# Recognizing a helical face of an archaeal hydrolase

How can a small protein cover a long, largely nonpolar surface while also accommodating the charged groups around it? This is the problem posed by a helical face of L-2-amino-thiazoline-4-carboxylic acid hydrolase from Archaea, where leucines, methionines and aromatic rings lie among acidic and basic side chains. All structures and binding effects described here are computed predictions, and none has been measured.

Target sequence: MSIEADMSKLIQPKQSRSLEERYEMLRKTLAHYLLLQVGTFVAAAGFDAIGPAMDILTNMKAELKVQDIKAKPNVSRVEALSQNLAESMGETFDSDYDIETGEGFRTVRLDRCGCIESVVAQAESYGLTKAQARSIFCGTCMSSYRKAAGTLEVSFKGKLRGAHGCSMSFSTNSQTP

The starting design is a 68-residue minibinder with two helices joined by a loop: MTEEKRRRKRELRRMELIEEEVEELLDMLIEIFEEDGFGGFGAEDREKFLRLADFVRAEVQEEKEKDR

Modelled complex:
């Protein structure tokens, strides 16, 4: 199975590109970066290494989220987690998302995640089915928030939605909508 | 602030966020390969990730320079 992809087909000539087109190019480049990391793990240690490697990434990402949130002791942990997700997956990737706010909870709902949309569009060039890419990358993303929430003593509930979406709920009273 | 200036500010911020994500992932990948038993990067693989990070960094810097 070929893990390498041809970057030349993604990188457009620099002439006359709008700011929006440059952003779209960078978003696609990050999707390539994400897929390339899986290919590198496979090249180094085989397909069976993907799970263990992504588990390590999950822990590292979760720890960074916990550190960032604990550095803001006057911000609700539920609010801080929901805002972290909205910025990192919502705004960064120009996703279609909203935040449902209630007493003691926040639910970030992504109808279309720009990150996974970009990743699954290129997955076959890296020898992954769309379902495999979804499982690997959305699984890592959701697990990092679940683990960060657990460390912060925040209840977590997450699910995948449609082809490119998800929903993650954070609550302080073990009551998740 | 005009609608075009608002759009530019939003898009530039998103490009900066992508750069931050790329840098963070690079640091994590180096740590995993060098400290967690995956044998470190091969030189060719490391160079691919460094070139992608350099590309992203350069694109963001160029857009930021347009505001000066």
């Amino acid at each position: 199975m070929s893990i390498e992809a041809d970057m030349s087909k993604l990188i457009q000539p620099k002439q006359s590109r709008s700011l929006e087109e440059r952003y779209e190019m960078l978003r696609k480049t990050l999707a390539h970066y994400l897929l390339l990391q899986v290919g590198t793990f496979v090249a180094a240690a085989g397909f069976d290494a993907i799970g263990p490697a992504m588990d390590i990434l999950t822990n590292m990402k979760a720890e960074l989220k916990v550190q960032d949130i604990k550095a803001k002791p006057n911000v609700s942990r539920v609010e801080a987690l929901s805002q972290n997700l909205a910025e990192s997956m919502g705004e960064t990737f120009d996703s279609d998302y909203d935040i449902e706010t209630g007493e003691g909870f926040r639910t970030v709902r992504l109808d279309r995640c720009g990150c996974i949309e970009s990743v699954v569009a290129q997955a076959e060039s890296y020898g992954l089915t769309k379902a495999q890419a979804r499982s690997i990358f959305c699984g890592t993303c959701m697990s990092s928030y679940r683990k960060a929430a657990g460390t912060l003593e925040v209840s977590f509930k997450g699910k995948l939605r449609g082809a490119h979406g998800c929903s993650m709920s954070f609550s302080t009273n073990s009551q998740t909508p | 602030m005009t609608e075009e200036k608002r759009r530019r500010k939003r898009e530039l911020r998103r490009m900066e966020l992508i750069e931050e994500e790329v840098e963070e992932l690079l640091d994590m990948l180096i740590e995993i390969f060098e400290e967690d038993g995956f044998g470190g990067f091969g030189a060719e693989d490391r160079e691919k990730f460094l070139r992608l990070a350099d590309f992203v960094r350069a694109e963001v810097q160029e857009e930021k320079e347009k505001d000066r």

Each mutant is made from, and compared with, the working design, meaning the best one so far.

## Contacts along both helices

E59->A shortens a glutamate in binder helix 2 that forms salt bridges with target K14 and R22 and rests against target M25 and L26. Predicted affinity is essentially unchanged, and the mutation is not kept. The alanine retains contact with target L26, while binder M15 gains contact with target R22. The salt bridges appear dispensable, perhaps because exposed ion pairs gain little over hydration.

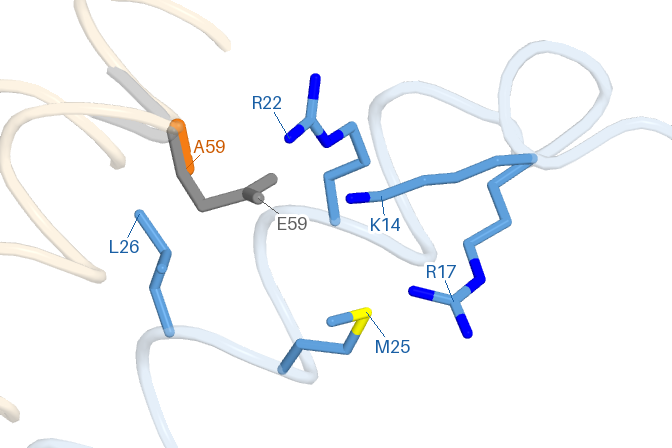
Binder E59->A near target K14, R17, R22, M25 and L26, with the old side chain in gray, the new one in orange and target residues in blue. In every panel, a dashed line is a polar contact in that particular model; only those that persist from model to model count as bonds in the text.

In helix 1, I18->W replaces an isoleucine nestled among target Y23, L26, R27 and L30. The mutant is predicted to bind far more weakly, and no reliable bound structure emerges. A rigid indole is probably too large for the space that isoleucine fills.

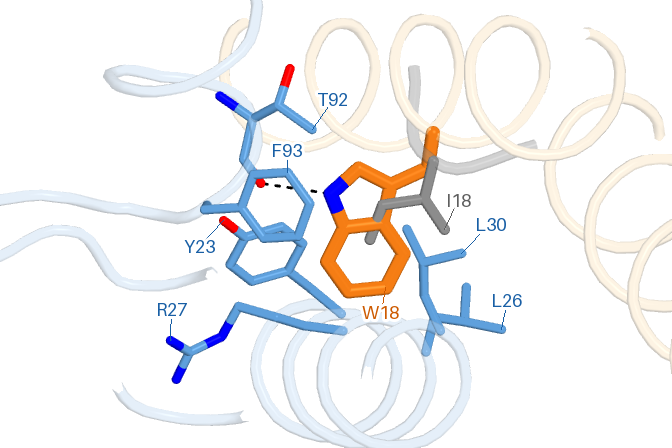
Binder I18->W with target Y23, L26, R27, L30, T92 and F93.

L17->P/D36->S/E59->P alters the binder's helix 1 contact with target E87 and T92, its loop contact with target I56, and the salt-bridging glutamate of helix 2. Computed binding goes down sharply, leaving the complex uncertain. Proline lacks the amide hydrogen that a helix needs, so damage to both helices is plausible, although the individual effects cannot be separated.

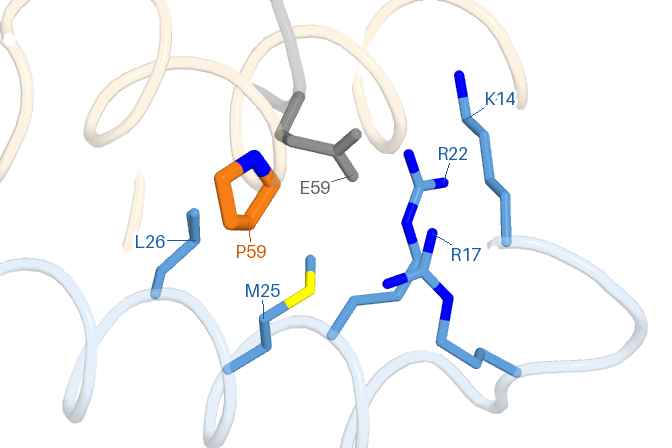
Binder E59->P, with the mutant laid onto the earlier design's pose, near target K14, R17, R22, M25 and L26.

E11->Q/L29->A/V56->R changes binder residues that touch, respectively, target L19, target Q37 and F41, and, only lightly, target L26 and T29. The combination is predicted to impair binding severely, and the binder cannot be placed with confidence. Lost nonpolar surface at binder position 29 or a bulky charge at 56 could each contribute.

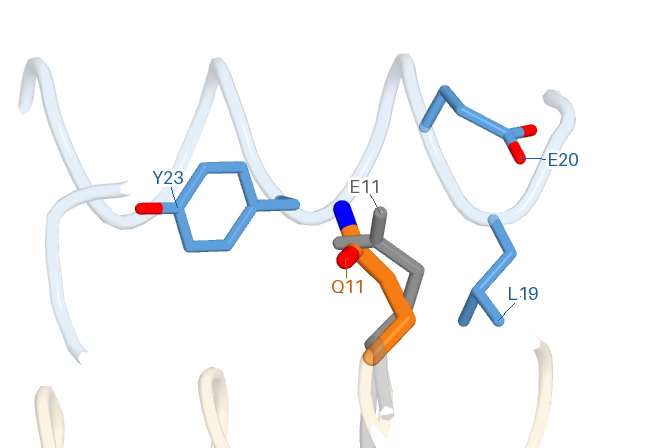
Binder E11->Q beside target L19, E20 and Y23.

R14->L/L26->P affects two residues of helix 1. Binder R14 lies against target Y23, forms salt bridges with target E91 and D94, and hydrogen-bonds to the E91 backbone, whereas binder L26 just grazes target Y33. Predicted affinity decreases greatly, with no dependable model of the complex. Either the missing polar network or a proline in mid-helix might be responsible.

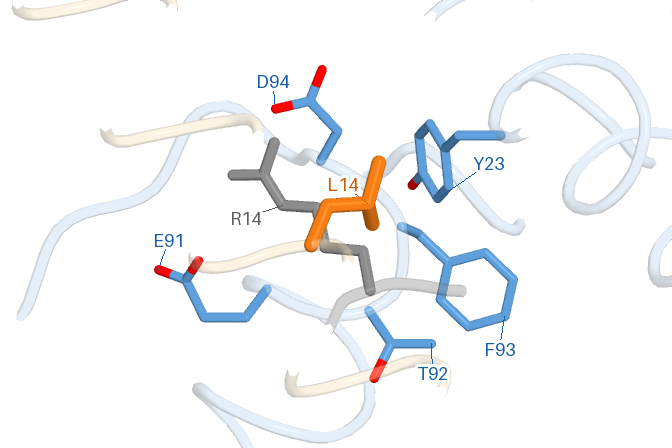
Binder R14->L, with the mutant laid onto the earlier design's pose, among target Y23, E91, T92, F93 and D94.

## Helix 1 and its polar neighbors

L25->H places an imidazole where the binder's leucine touches target Y33 and L34. This mutant is predicted to bind more tightly and becomes the working design. The histidine stays against target Y33 and adds a hydrogen bond to target K61. Elsewhere, binder L29 reaches target Y33, and binder F55 shifts from target L26 to T29. Histidine probably suits this boundary because it offers both a flat face for packing and nitrogens for hydrogen bonding.

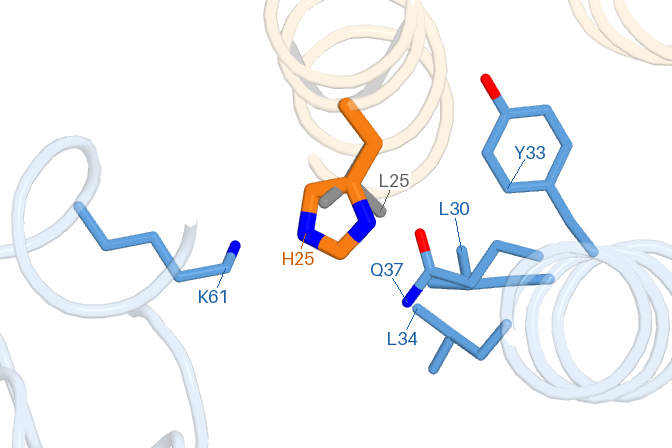
Binder L25->H with target L30, Y33, L34, Q37 and K61.

L17->M exchanges the binder leucine lying against target E87 and T92 for an unbranched side chain. Computed binding goes up, and the mutation is carried forward. The methionine touches the same partners, so the contacts do not explain the gain, though a more flexible chain may fit them better.

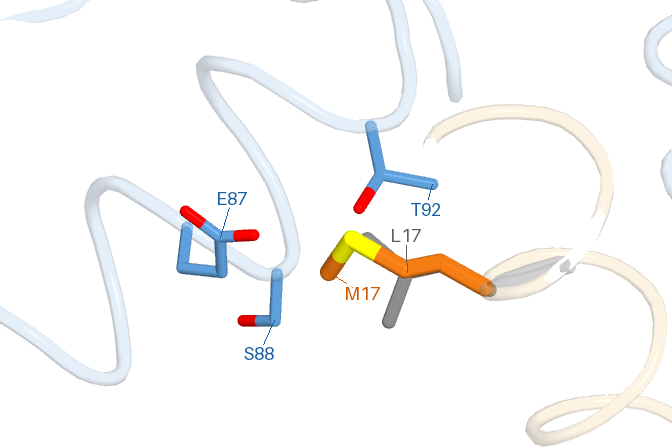
Binder L17->M beside target E87, S88 and T92.

With E31->N, a binder glutamate touching target M60 becomes a shorter, neutral amide. Computed binding holds steady, so the working design keeps its glutamate. Asparagine also reaches target M60, suggesting that this contact does not depend on charge.

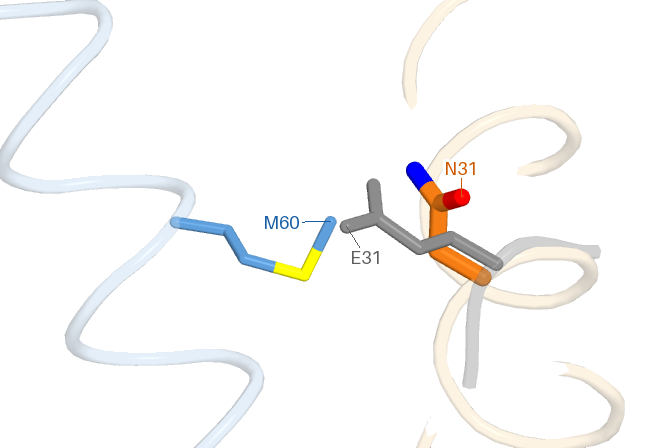
Binder E31->N next to target M60.

R14->N changes only the binder arginine, which at this stage contacts target Y23 and T92 as well as pairing with E91 and D94. The result is a large decrease in predicted affinity. Asparagine hydrogen-bonds to target Y23 and the E91 backbone, but the salt bridges disappear, as does a hydrogen bond that binder H25 has been making to target Q37. Neutral hydrogen bonds seem a poor substitute for a long cation at this acidic patch.

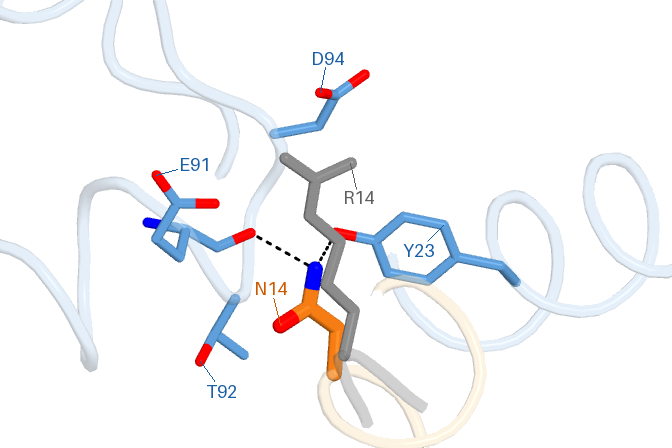
Binder R14->N among target Y23, E91, T92 and D94.

## The face of helix 2

E59->D removes one methylene from the binder glutamate, which now pairs with target R17 and R22 and still touches target M25 and L26. Despite the conserved charge, the mutant is predicted to bind much more weakly and has no well-defined placement. Since alanine was tolerated earlier, lost salt bridges are an insufficient explanation. Aspartate favors helices less than either residue, and it may also hold its charge too near the nonpolar contacts.

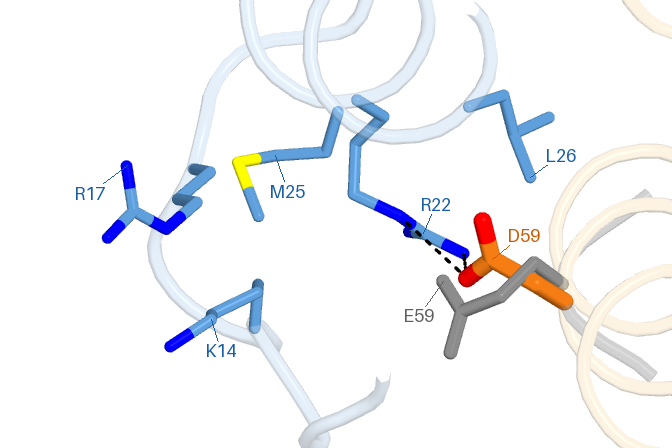
Binder E59->D near target K14, R17, R22, M25 and L26.

D45->Y/E59->R puts an aromatic ring where binder D45 meets target T40 and reverses the charge facing target R17 and R22. Computed binding drops steeply, and the arrangement of the complex is unresolved. Repulsion between arginines is a reasonable suspect, but crowding by the tyrosine cannot be excluded.

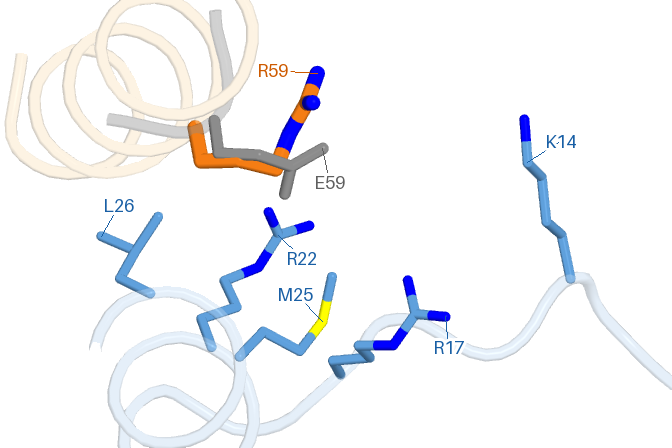
Binder E59->R near target K14, R17, R22, M25 and L26.

E44->R/V56->T changes a binder glutamate with no persistent target contact and a valine that leans on target L26. The pair is predicted to impair binding greatly, yielding no trustworthy docked structure. Threonine resembles valine in shape but brings a hydroxyl to a nonpolar contact, while the charge reversal could disturb the binder itself. Neither effect is isolated.

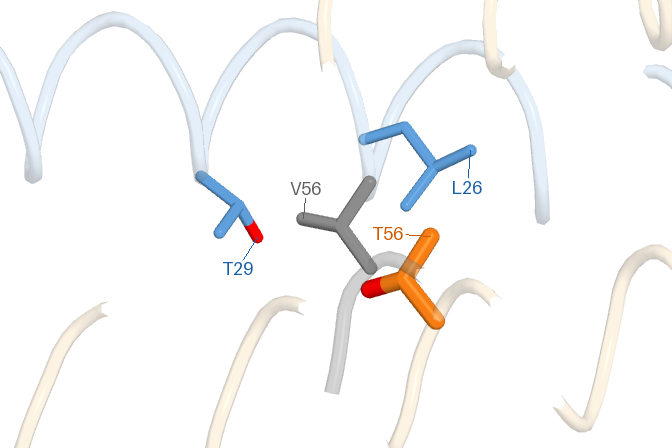
Binder V56->T, with the mutant laid onto the earlier design's pose, beside target L26 and T29.

M17->K/K48->R replaces the binder methionine against target E87 and T92, together with a helix 2 lysine that pairs with target E4. Predicted affinity increases, and both mutations enter the working design. Binder K17 keeps the methionine's partners without forming a salt bridge. Binder R48 pairs with target D6 instead of E4 and touches target I3 and L36, while binder R51 also reaches I3. Broader contact around the target's N-terminus may help, as may a cation near target E87, but the credit cannot be divided.

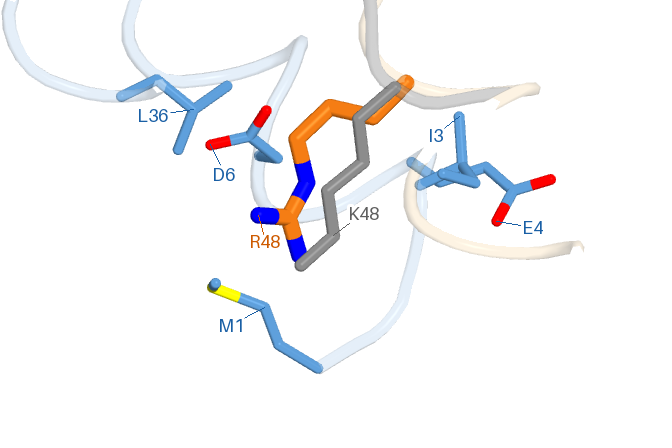
Binder K48->R with target M1, I3, E4, D6 and L36.

## Nonpolar patches and their borders

E11->I/M28->F/L52->I spans the interface. Binder E11 touches target L19, binder M28 lies against target L57, M60, K61 and L64, and binder L52 meets target M7, H32 and Y33. Together the mutations are predicted to improve binding, and all are retained.

Binder I11 extends its contact to target E20 and Y23. Binder F28 settles among target A53, M54, I56, L57 and M60, leaving K61 and L64, which binder E24 now engages through a salt bridge and packing, respectively. Binder I52 keeps only target Y33. Better burial of nonpolar surface at binder positions 11 and 28 is a likely reason for the gain, though no mutation is tested alone.

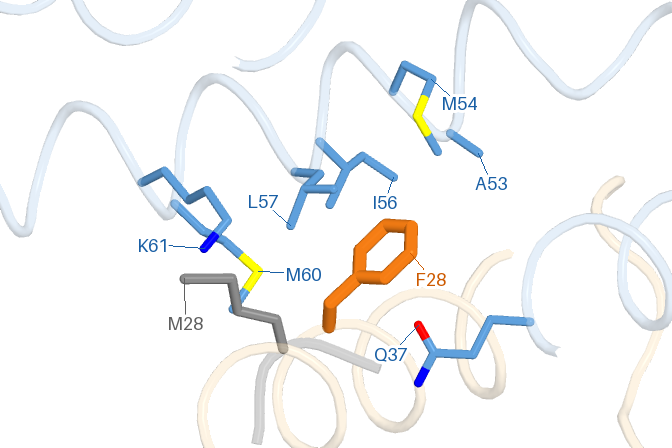
Binder M28->F among target Q37, A53, M54, I56, L57, M60 and K61.

L26->F enlarges the binder leucine that skims target Y33. The mutant is predicted to bind about as well as the working design and is set aside. The ring only brushes target Y33 and Q37, and a new backbone-mediated hydrogen bond between binder H25 and target Q37 comes with small losses of packing elsewhere. Extra bulk probably achieves little where it remains mostly outside the interface.

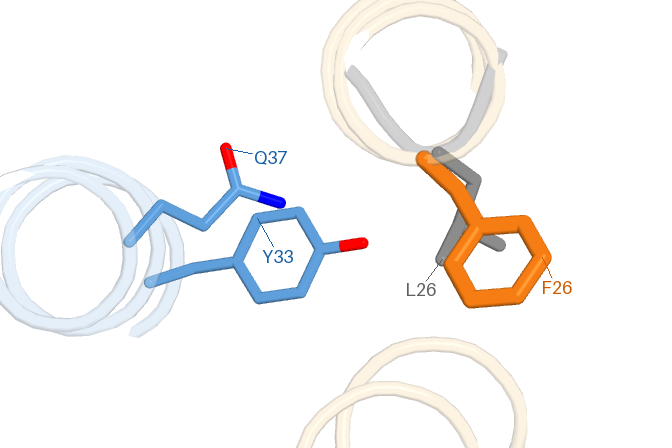
Binder L26->F near target Y33 and Q37.

R13->H substitutes for the binder arginine that forms a salt bridge with target E87. Predicted affinity stays level, and the arginine remains in the working design. Histidine hydrogen-bonds to the same glutamate, so a full positive charge appears unnecessary here.

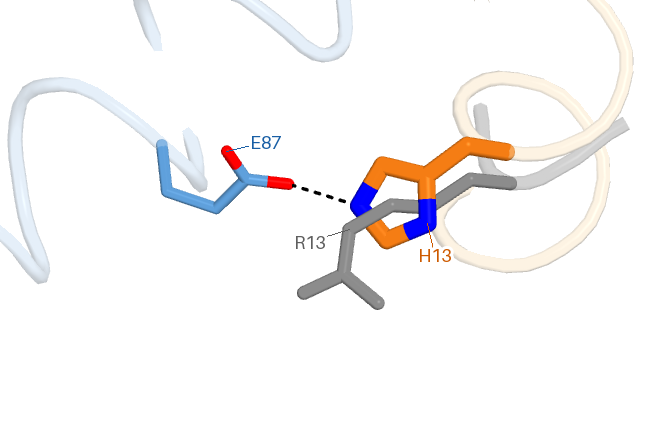
Binder R13->H facing target E87.

D36->H changes a binder loop residue that by now has no stable contact with the target. There is no appreciable change in computed binding, and the mutation is not adopted. The histidine does reach target I56, but this peripheral contact seems too modest to matter.

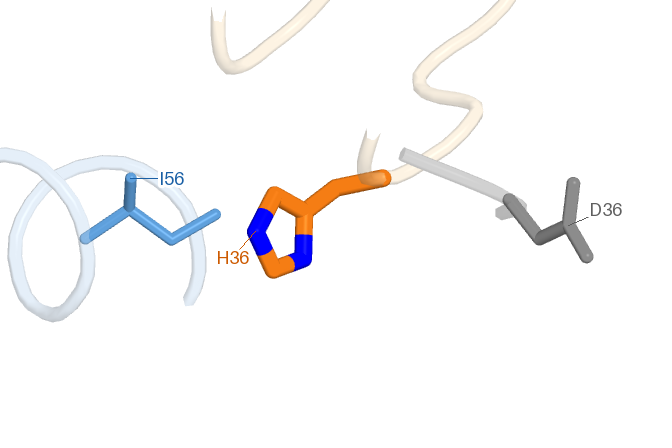
Binder D36->H beside target I56, with the old binder laid onto the new pose.

## What the site asks of a binder

The best design overall carries E11->I/L17->K/L25->H/M28->F/K48->R/L52->I relative to the start. It is predicted to bind far more tightly, with a confidently modelled interface.

Final sequence: MTEEKRRRKRILRRMEKIEEEVEEHLDFLIEIFEEDGFGGFGAEDRERFLRIADFVRAEVQEEKEKDR

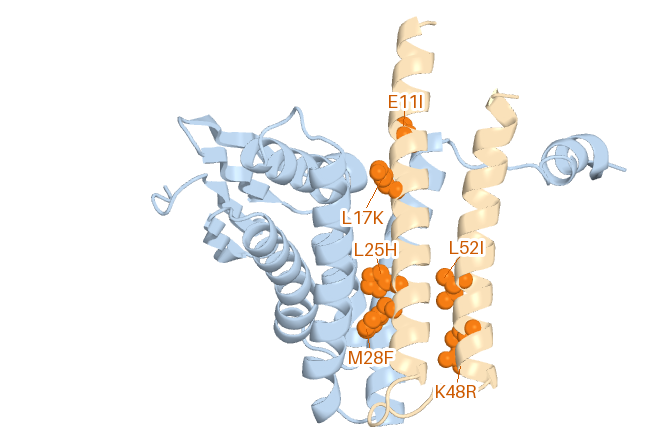
The final complex, with the target in pale blue, the binder in pale orange and side chains that differ from the start as orange spheres.

The predictions favor a fitted nonpolar core with specific polar partners. On binder helix 1, the clearest preferences are a long cation at position 14 for target E91 and D94, a compact aliphatic residue at 18 between target Y23 and L30, and histidine at 25, where target Y33 adjoins Q37 and K61. Binder I11 and F28 are favored as part of a combination, and position 17 does well with a long, unbranched chain.

In the modelled complex, binder I32 and F38 cover target A53 and I56, while binder F49, I52, F55 and V56 continue the nonpolar surface along helix 2. Binder R48 touches target L36, although its salt bridge to D6 does not persist. Binder positions 13, 26, 31 and 36 tolerate some variation, and 59 accepts glutamate or alanine.

The predictions argue against tryptophan at binder position 18, asparagine at 14 and aspartate at 59. With less certainty, because these changes come only in combinations, they also disfavor prolines within the helices, polar residues at binder position 56, and a cation at 59 facing the target's arginines.